The site on this PAS domain-containing protein from Thermodesulfobacteriota mixes two kinds of chemistry. Aliphatic and aromatic side chains from its helices and strands lie among charged and polar ones, so a binder has to cover nonpolar surface without stranding the groups that need water or a hydrogen-bonding partner. The starting nanobody approached this site mainly through its CDR3 loop. All structures and effects on binding described here were computed from a model of the interface, not measured.

Target sequence, possibly a single domain of the protein: MKREIYEALLDTVRSPIVFVDNDHIIRFLNKPAKDRYYGKLRYSDLIGKSLFDCHNKESEKLTKHIHARLMAGEDEVFLKLSDDNYRITVVAVRERSGNLIGYYEHFEELAEPVNSTEPKGR

Starting nanobody: QVQLQESGGGLVQAGGSLRLSCAASGTILSFYPVGWYRQAPGKERELVAGIFPSGSTNYADSVKSRFTISRDNAKNTVYLQMNSLKPEDTAVYYCAAFRLMIGSYDYWGQGTQVTVSS

Structure prediction before any mutation:
């Protein structure tokens, strides 16, 4: 009921959303994420798997550091600007009480590339 | 800097065999889902075979029993053994590795041509 409505709403978001809990376990993918990882990339059975099964030790350390910053109260942690002009952040997911329950990666398309002040032309 | 380099393509007669290699630098391939993809002229890129960090594999129906994906962790290399090749297998073959979240990204090789003559 309400859960189905919230999942349907998240499916209207164009970007892939993968929700990971505080134990770094994958718990939810919206439709764009399923299309990317299950359809295009042929992953399977990601729900219930550790995010770290898909990471090396360096990115695991980075993820734990970001998670600690979210636990400490930050709502967003900037990760990078992508080559295709997205600002990528890791976003805290909290209950109304303020307790962190997990995180996801957010993609914001930039109106003007931060790494380039020149028009992309020709 | 992560780089994937395919090798082992070439011209082969129908019924022959080739082994493709995907060697990586700047990352450890066994920590990622890795797939072999192919694209024939005028067609969309398709997954041929995948290997997961767990060692689980999957294959496109059109290549089952003829192709085998494998991994050599000591050489940081993923292989595609292609047997009983058919003209329909002619394509550019790409390897790819994917990071799920925290800087989600794809790493793609430049591709290697496989041409199967009848």
């Amino acid at each position: 009921m309400k859960r189905e409505i919230y999942e349907a709403l998240l499916d209207t978001v164009r970007s892939p959303i993968v929700f990971v809990d505080n134990d770094h376990i994958i718990r939810f993918l919206n439709k764009p994420a399923k299309d990317r990882y299950y359809g295009k990339l042929r992953y399977s059975d990601l729900i219930g798997k550790s995010l770290f099964d898909c990471h090396n030790k360096e990115s695991e350390k980075l993820t734990k550091h970001i998670h600690a910053r979210l636990m400490a109260g930050e709502d967003e942690v900037f990760l990078k600007l992508s080559d295709d002009n997205y600002r990528i952040t890791v976003v805290a997911v909290r209950e109304r009480s303020g307790n962190l329950i997990g995180y996801y990666e957010h993609f914001e398309e930039l109106a003007e590339p931060v790494n380039s002040t020149e028009p992309k032309g020709r | 800097q992560v780089q994937l380099q395919e090798s082992g393509g070439g011209l082969v007669q129908a019924g022959g065999s080739l082994r493709l290699s995907c060697a990586a630098s700047g990352t450890i391939l066994s920590f990622y889902p890795v797939g072999w993809y192919r694209q024939a002229p005028g067609k969309e890129r398709e997954l041929v075979a995948g290997i997961f960090p767990s060692g689980s594999t999957n294959y496109a129906d059109s290549v089952k029993s003829r192709f085998t994906i494998s991994r050599d962790n000591a050489k940081n290399t993923v292989y595609l053994q292609m047997n009983s090749l058919k003209p329909e297998d002619t394509a550019v073959y790409y390897c790819a590795a994917f990071r799920l979240m925290i800087g989600s990204y794809d790493y793609w090789g430049q591709g290697t041509q496989v041409t199967v003559s009848s």

Residues are numbered sequentially along each chain, not by an antibody scheme. Each mutant was built on and compared with the baseline, the best design up to that point.

## Mutant 1: N58S and I102P

Together, N58S in CDR2 and I102P in CDR3 were predicted to diminish binding greatly. The model could not place the mutant reliably. Binder Asn58 had only grazed target Arg42, whereas Ile102 had rested against target Leu62, Thr63, Leu79, Val90 and Tyr103 and formed a backbone hydrogen bond to Glu105. Proline lacks an amide hydrogen and restricts the backbone, making it the likelier cause, although it was not tested alone.

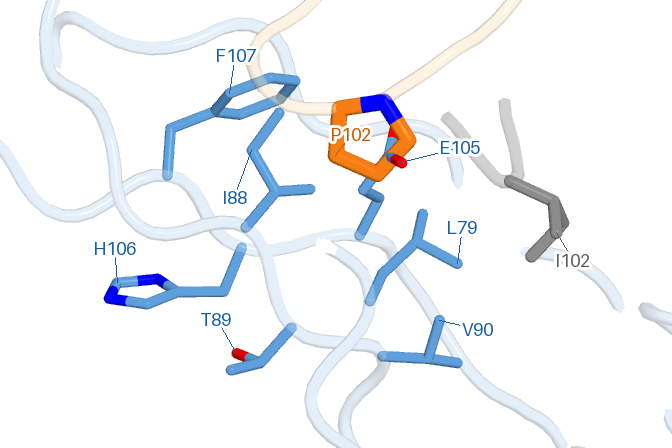
I102P laid onto the earlier design's pose near target Leu79, Val90 and Glu105, with the old side chain gray, the new one orange and target residues blue. Throughout, dashed lines are the polar contacts of just the one model drawn; the description keeps to bonds found in a majority of the models.

## Mutant 2: R99T and M101Y

The CDR3 pair R99T and M101Y was predicted to be severely damaging, and no dependable pose emerged. Binder Arg99 had lain against target His55 and hydrogen-bonded to Ser59, while Met101 had reached among target Val18, Val20, Leu51, Tyr103 and Tyr104. Threonine may have been too short for the first role, or a rigid aromatic ring too bulky for the second.

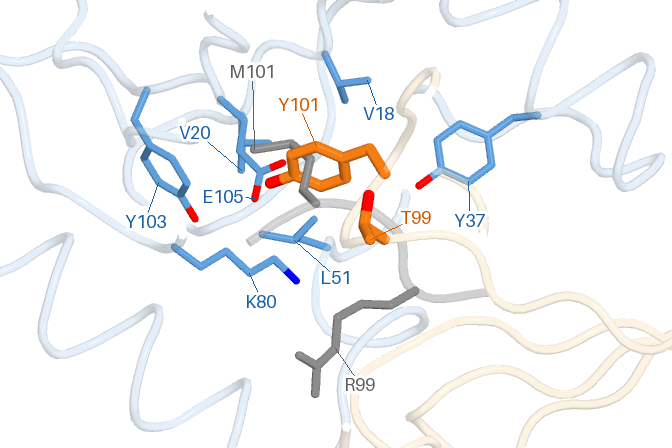
R99T and M101Y, with target Val18, Val20, Leu51 and Tyr103.

## Mutant 3: F98L and S104T

With F98L and S104T, both in CDR3, the nanobody was less likely to bind, by the model. Its position on the target became uncertain. Binder Phe98 had covered target Leu41 and Tyr43, and Ser104 had hydrogen-bonded to target Glu105 through both backbone and side chain. Either the loss of the aromatic face or the added branch at position 104 could have been responsible.

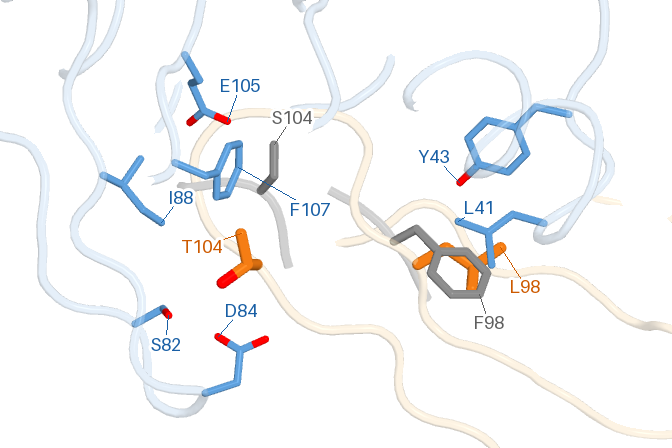
F98L and S104T, with target Leu41, Tyr43 and Glu105.

## Mutant 4: N58P

The single substitution N58P was predicted to be neutral, and the baseline was kept. Binder Asn58 had made only marginal contact with target Arg42, and proline made no consistent contact at all. The asparagine therefore seemed to contribute little to this interface.

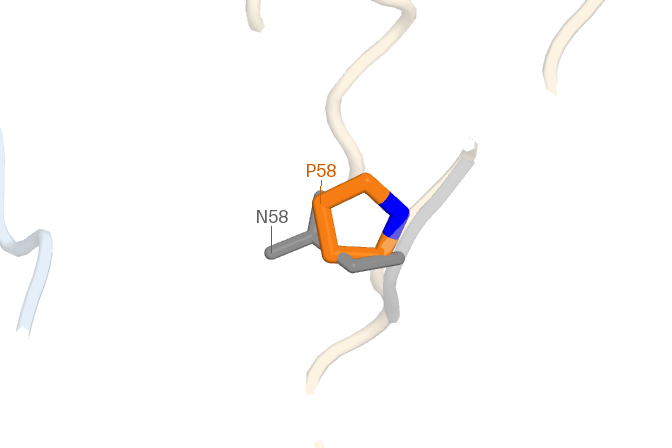
N58P, with the old binder laid onto the new pose and no target residue close enough to be drawn.

## Mutant 5: L100R

L100R, in CDR3, was predicted to be highly deleterious. Binder Leu100 had sat in a hydrophobic cluster of target Ile26, Tyr37, Tyr43, Leu46 and Leu51, with its backbone hydrogen-bonded to His55. The arginine mutant had no credible pose, probably because a long, charged side chain is costly to bury among nonpolar groups.

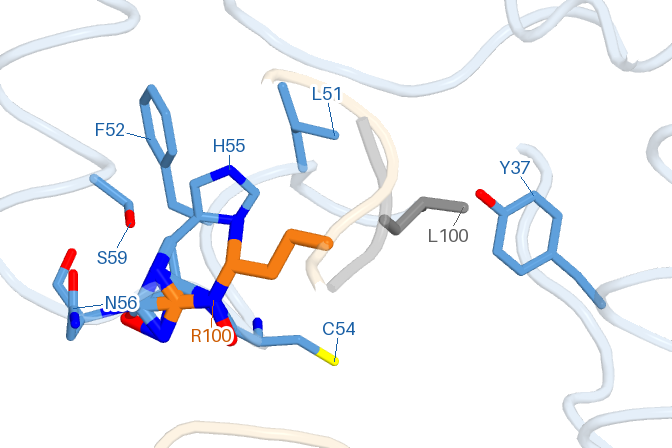
L100R, with target Tyr37, Leu51, Cys54 and His55.

## Mutant 6: I102Y

I102Y was predicted to strengthen binding and became the baseline. Binder Tyr102 kept the isoleucine's contact with target Leu79 and its backbone bond to Glu105. It also leaned against His55 and added hydrogen bonds to Thr63 and, through its backbone, to Lys80. A ring tipped with a hydroxyl appeared to suit this partly polar pocket better than a purely aliphatic group. Elsewhere, binder Glu44 gained a salt bridge with target Arg42, while binder Ser104 lost its side-chain bond to Glu105.

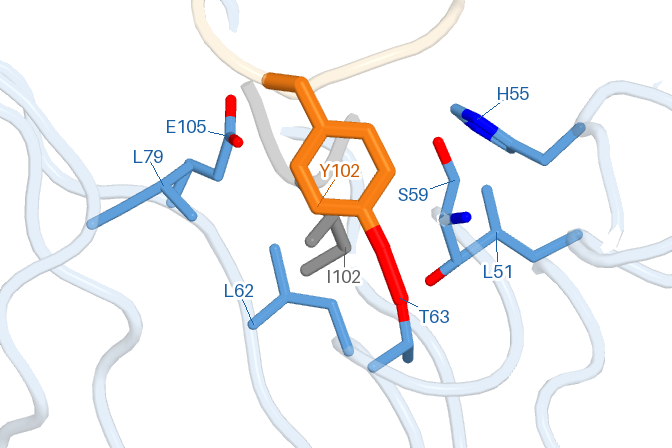
I102Y, with target His55, Thr63, Leu79 and Glu105.

## Mutant 7: N58K

On this baseline, N58K was predicted to weaken binding sharply. Binder Asn58 had just brushed target Tyr43, and the lysine mutant could not be positioned with confidence. So slight an original contact did not explain so large an effect.

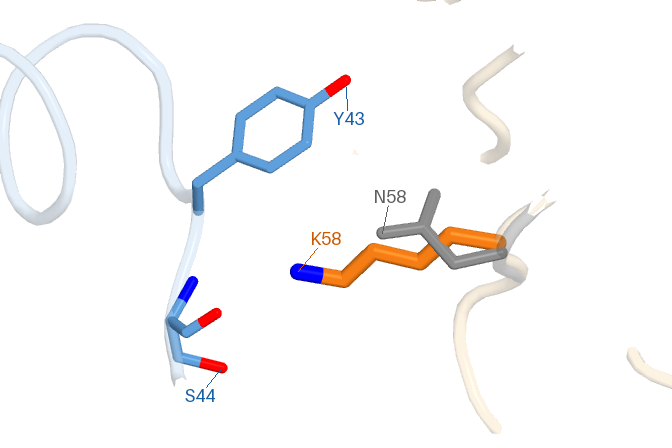
N58K laid onto the earlier design's pose, beside target Tyr43 and Ser44.

## Mutant 8: S104L and D106E

The CDR3 substitutions S104L and D106E were predicted to boost binding, and both were carried forward. In the baseline, binder Ser104 had lain against target Arg36 and hydrogen-bonded to target Tyr37 and Arg122. Leucine gave up those bonds but nestled among Pro16, Arg36 and Phe107, with a backbone bond to Arg36. Binder Glu106 preserved the aspartate's salt bridges to target Arg36 and Lys40 and also lay along Lys40. Added nonpolar contact with no loss of charge pairing plausibly explained the joint gain.

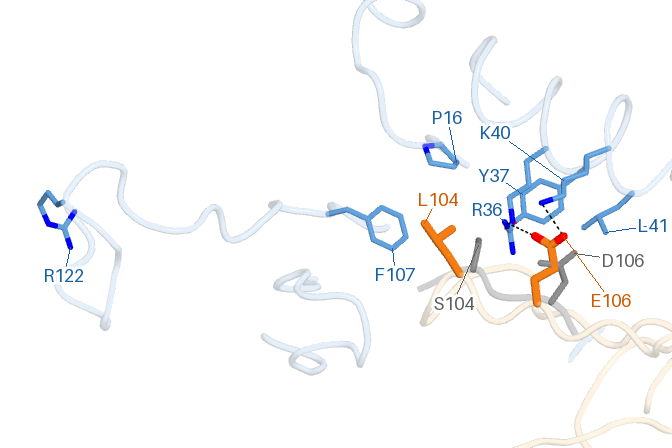
S104L and D106E, with target Pro16, Arg36, Lys40 and Phe107.

## Mutant 9: G35D and E106Y

Combining G35D in CDR1 with E106Y was predicted to be very damaging. The model settled on no reliable arrangement. Tyrosine could not reproduce the salt bridges from binder Glu106 to target Arg36 and Lys40. Aspartate, meanwhile, introduced a charge where binder Gly35 had skimmed target Tyr43, so either substitution could have been at fault.

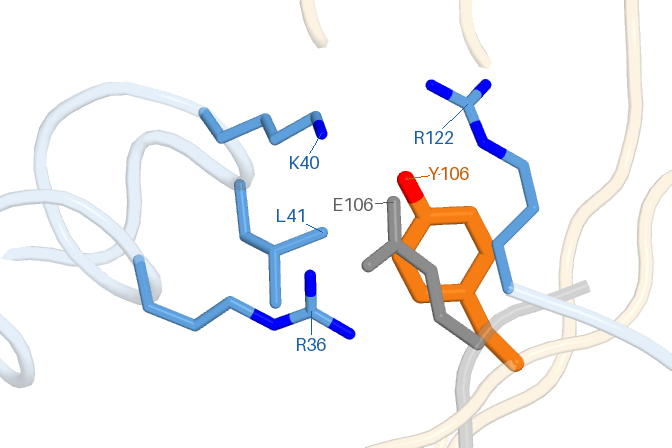
E106Y, with target Arg36, Lys40 and Leu41.

## Mutant 10: L100I and Y105N

L100I and Y105N, both in CDR3, were predicted to be beneficial and entered the baseline. Binder Ile100 retained contact with target Tyr37 and Cys54 and the backbone bond to His55, exchanging Ile26 and Leu51 for Leu46. Binder Asn105 kept a backbone bond to target Arg36 but lost the tyrosine's hydrogen bond to Lys80. Elsewhere, binder Phe52 gained contact with target Lys49, and binder Arg99 came close to the like-charged Lys80. These mixed changes did not clearly account for the improvement, though position 100 remained nonpolar.

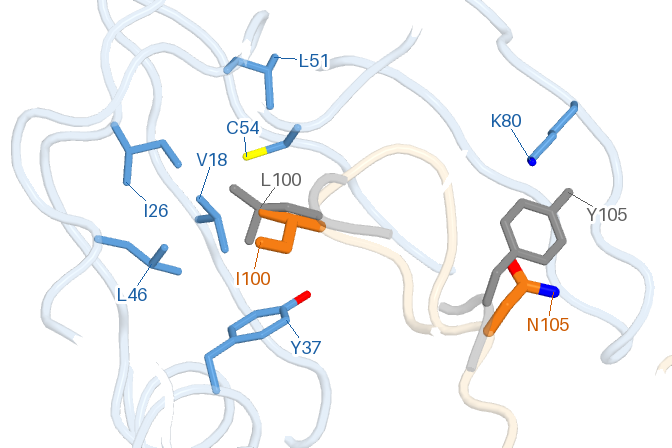
L100I and Y105N, with target Tyr37, Leu46, Cys54 and Lys80.

## Mutant 11: P53G and N58K

A nanobody carrying P53G and N58K in CDR2 was far less likely to bind, by the model. Binder Pro53 had pressed against target Cys54 and His55, whereas glycine scarcely reached Asp53 and His55, and neighbouring binder Ser54 lost its backbone pairing with target Asp53. Binder Lys58 formed a hydrogen bond to target Ser44, but the pair as a whole appeared to loosen the loop's hold.

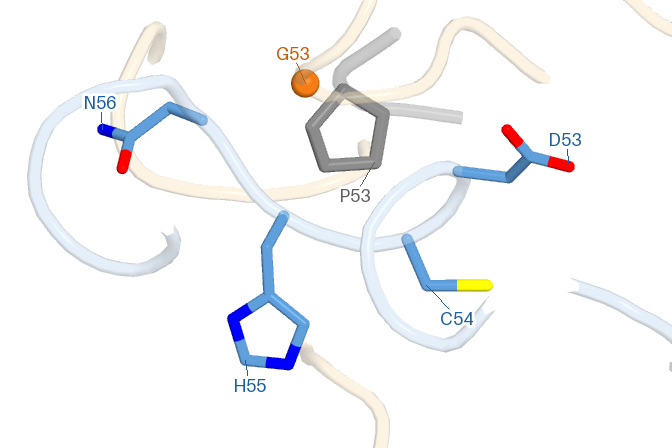
P53G, with target Asp53, Cys54, His55 and Asn56.

## Mutant 12: G103E

G103E, in CDR3, was predicted to diminish binding. Binder Gly103 had made light contact with target Ile88, Glu105 and Phe107, and glutamate formed a salt bridge with target Lys80. At the same time, binder Phe52 lost target Lys49 and binder Ser54 lost its pairing with target Asp53. Accommodating a side chain here may have shifted the nanobody, costing more than the ion pair returned.

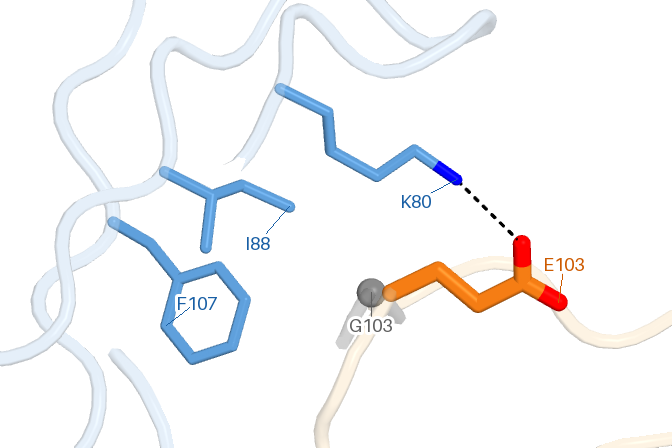
G103E, with target Lys80, Ile88 and Phe107.

## Mutant 13: F31Y and G35A

The CDR1 substitutions F31Y and G35A were predicted to be tolerated, without displacing the baseline. Binder Tyr31 rested on target Asn56 as phenylalanine had, and its hydroxyl found no target partner. Binder Ala35 added only a glancing contact with target Tyr43, while binder Phe98 lost contact with target Tyr37. Such modest changes were consistent with an unchanged outcome.

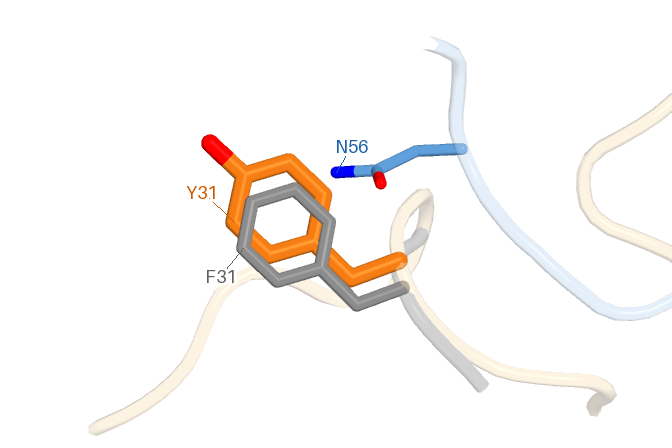
F31Y, beside target Asn56.

## Mutant 14: P53G

By itself, P53G was predicted to be strongly deleterious. The proline's contacts with target Cys54 and His55 gave way to a faint one with Asp53. Binder Leu47 also lost target Tyr43, and binder Phe52 lost target Lys49. Proline probably supplied both a contact surface and a rigid CDR2 backbone, and its removal could alone have accounted for the result of mutant 11.

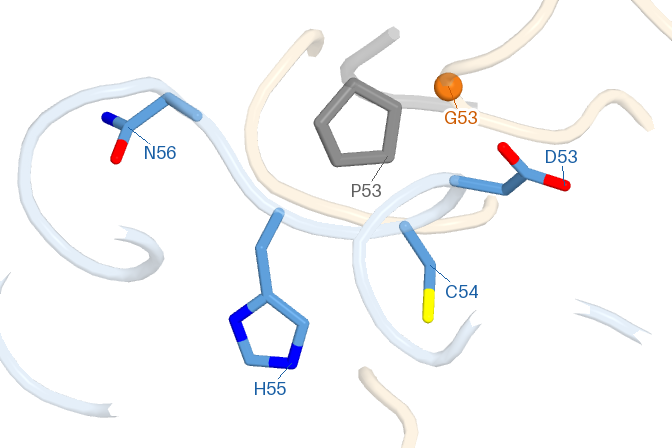
P53G as a single substitution, with target Asp53, Cys54 and His55.

## Mutant 15: P33I and N58K

P33I in CDR1, together with N58K, was predicted to be advantageous, and both joined the baseline. Binder Pro33 had been at the edge of contact with target Tyr43 and Cys54, while isoleucine sat firmly against both. Binder Lys58 also lay against Tyr43, and binder Phe31 extended onto target Glu58 and Ser59, although binder Met101 withdrew from target Val18 and Val20. Fuller coverage of Tyr43 may have driven the gain. Since N58K had been predicted to be damaging alone on an earlier baseline, its effect seemed to depend on context, and P33I was never tested separately.

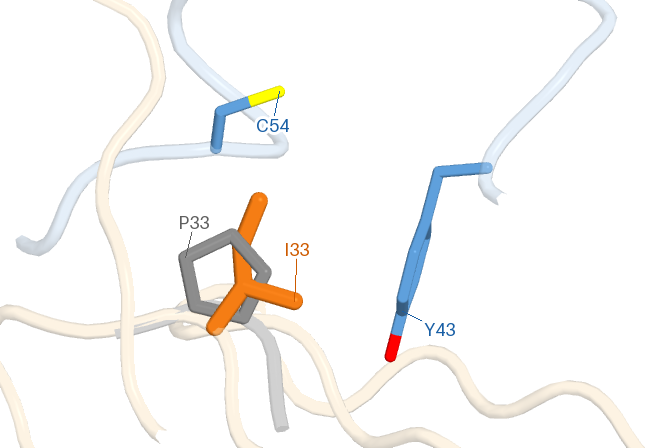
P33I, with target Tyr43 and Cys54.

## Mutant 16: F52Y and L104S

F52Y in CDR2 and L104S in CDR3 were jointly predicted to weaken binding. Binder Tyr52 retained target Tyr43, Asp53 and Cys54 but lost Lys49. Binder Ser104 hydrogen-bonded to target Tyr37 while giving up the leucine's nonpolar contacts with Pro16, Arg36 and Phe107. This agreed with mutant 8 in suggesting a preference for leucine, although neither comparison isolated it.

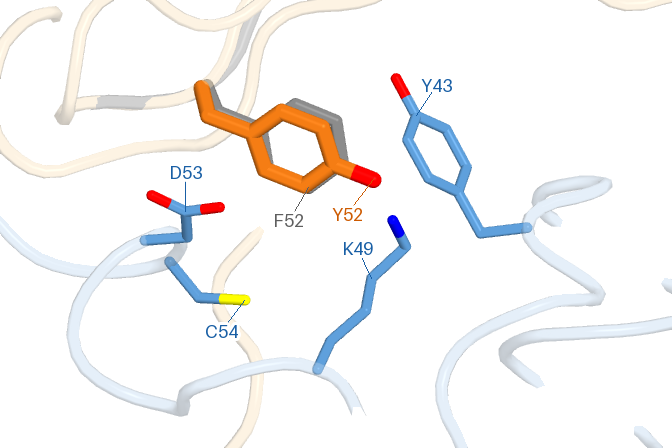
F52Y, with target Tyr43, Lys49, Asp53 and Cys54.

## Mutant 17: Y107V

Y107V, at the end of CDR3, left the nanobody less likely to bind, by the model. Binder Tyr107 had only grazed target Asp83, and valine made no lasting contact. Further away, binder Phe31 lost target Glu58 and Ser59, and binder Tyr102 lost a hydrogen bond to the Ser59 backbone, although binder Arg99 gained bonds to His55 and Ser59. The effect may have been indirect, with the tyrosine supporting the loop's shape.

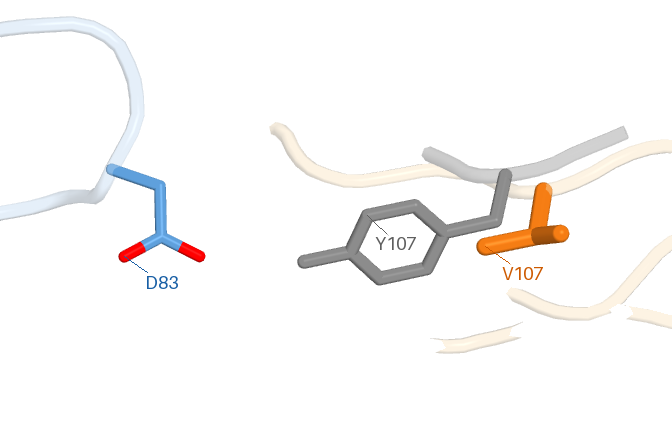
Y107V, beside target Asp83.

## The resulting design and the preferences of the site

The best design overall was mutant 15, which carried P33I, N58K, L100I, I102Y, S104L, Y105N and D106E. Its interface was modelled with confidence, and it was predicted to be far more likely to bind than the starting nanobody.

Final nanobody: QVQLQESGGGLVQAGGSLRLSCAASGTILSFYIVGWYRQAPGKERELVAGIFPSGSTKYADSVKSRFTISRDNAKNTVYLQMNSLKPEDTAVYYCAAFRIMYGLNEYWGQGTQVTVSS

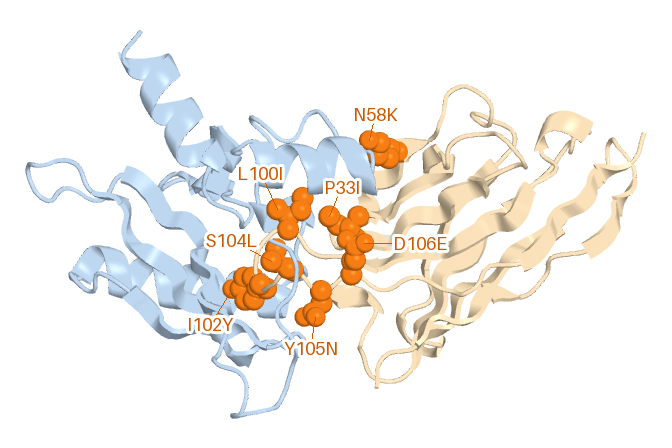
The whole final complex, with the target pale blue, the binder pale orange and side chains that differ from the start shown as orange spheres.

The predictions favored a largely hydrophobic CDR3 with polar anchors. Binder position 100 suited leucine or isoleucine beside target Tyr37, Leu46 and Cys54, and position 102 suited a tyrosine that could meet Leu79 while hydrogen-bonding to Thr63. Evidence from paired substitutions supported Phe98 against target Leu41 and Tyr43, Met101 near Leu51 and Tyr103, leucine at 104 beside Pro16 and Phe107, and an acid at 106 facing Arg36 and Lys40. Outside CDR3, the model favored Pro53 against target Cys54 and His55, and designs in which Ile33, Phe52 and Lys58 together covered target Tyr43.

The substitutions to avoid, according to the predictions, were arginine at 100, glycine at 53, glutamate at 103 and valine at 107, along with lysine at 58 unaccompanied by Ile33. Proline at 102, tyrosine at 101 or 106 and aspartate at 35 were also suspect, though each was tried only in a pair. Overall, the model favored close nonpolar packing and preserved loop shape over an extra polar bond gained at their expense.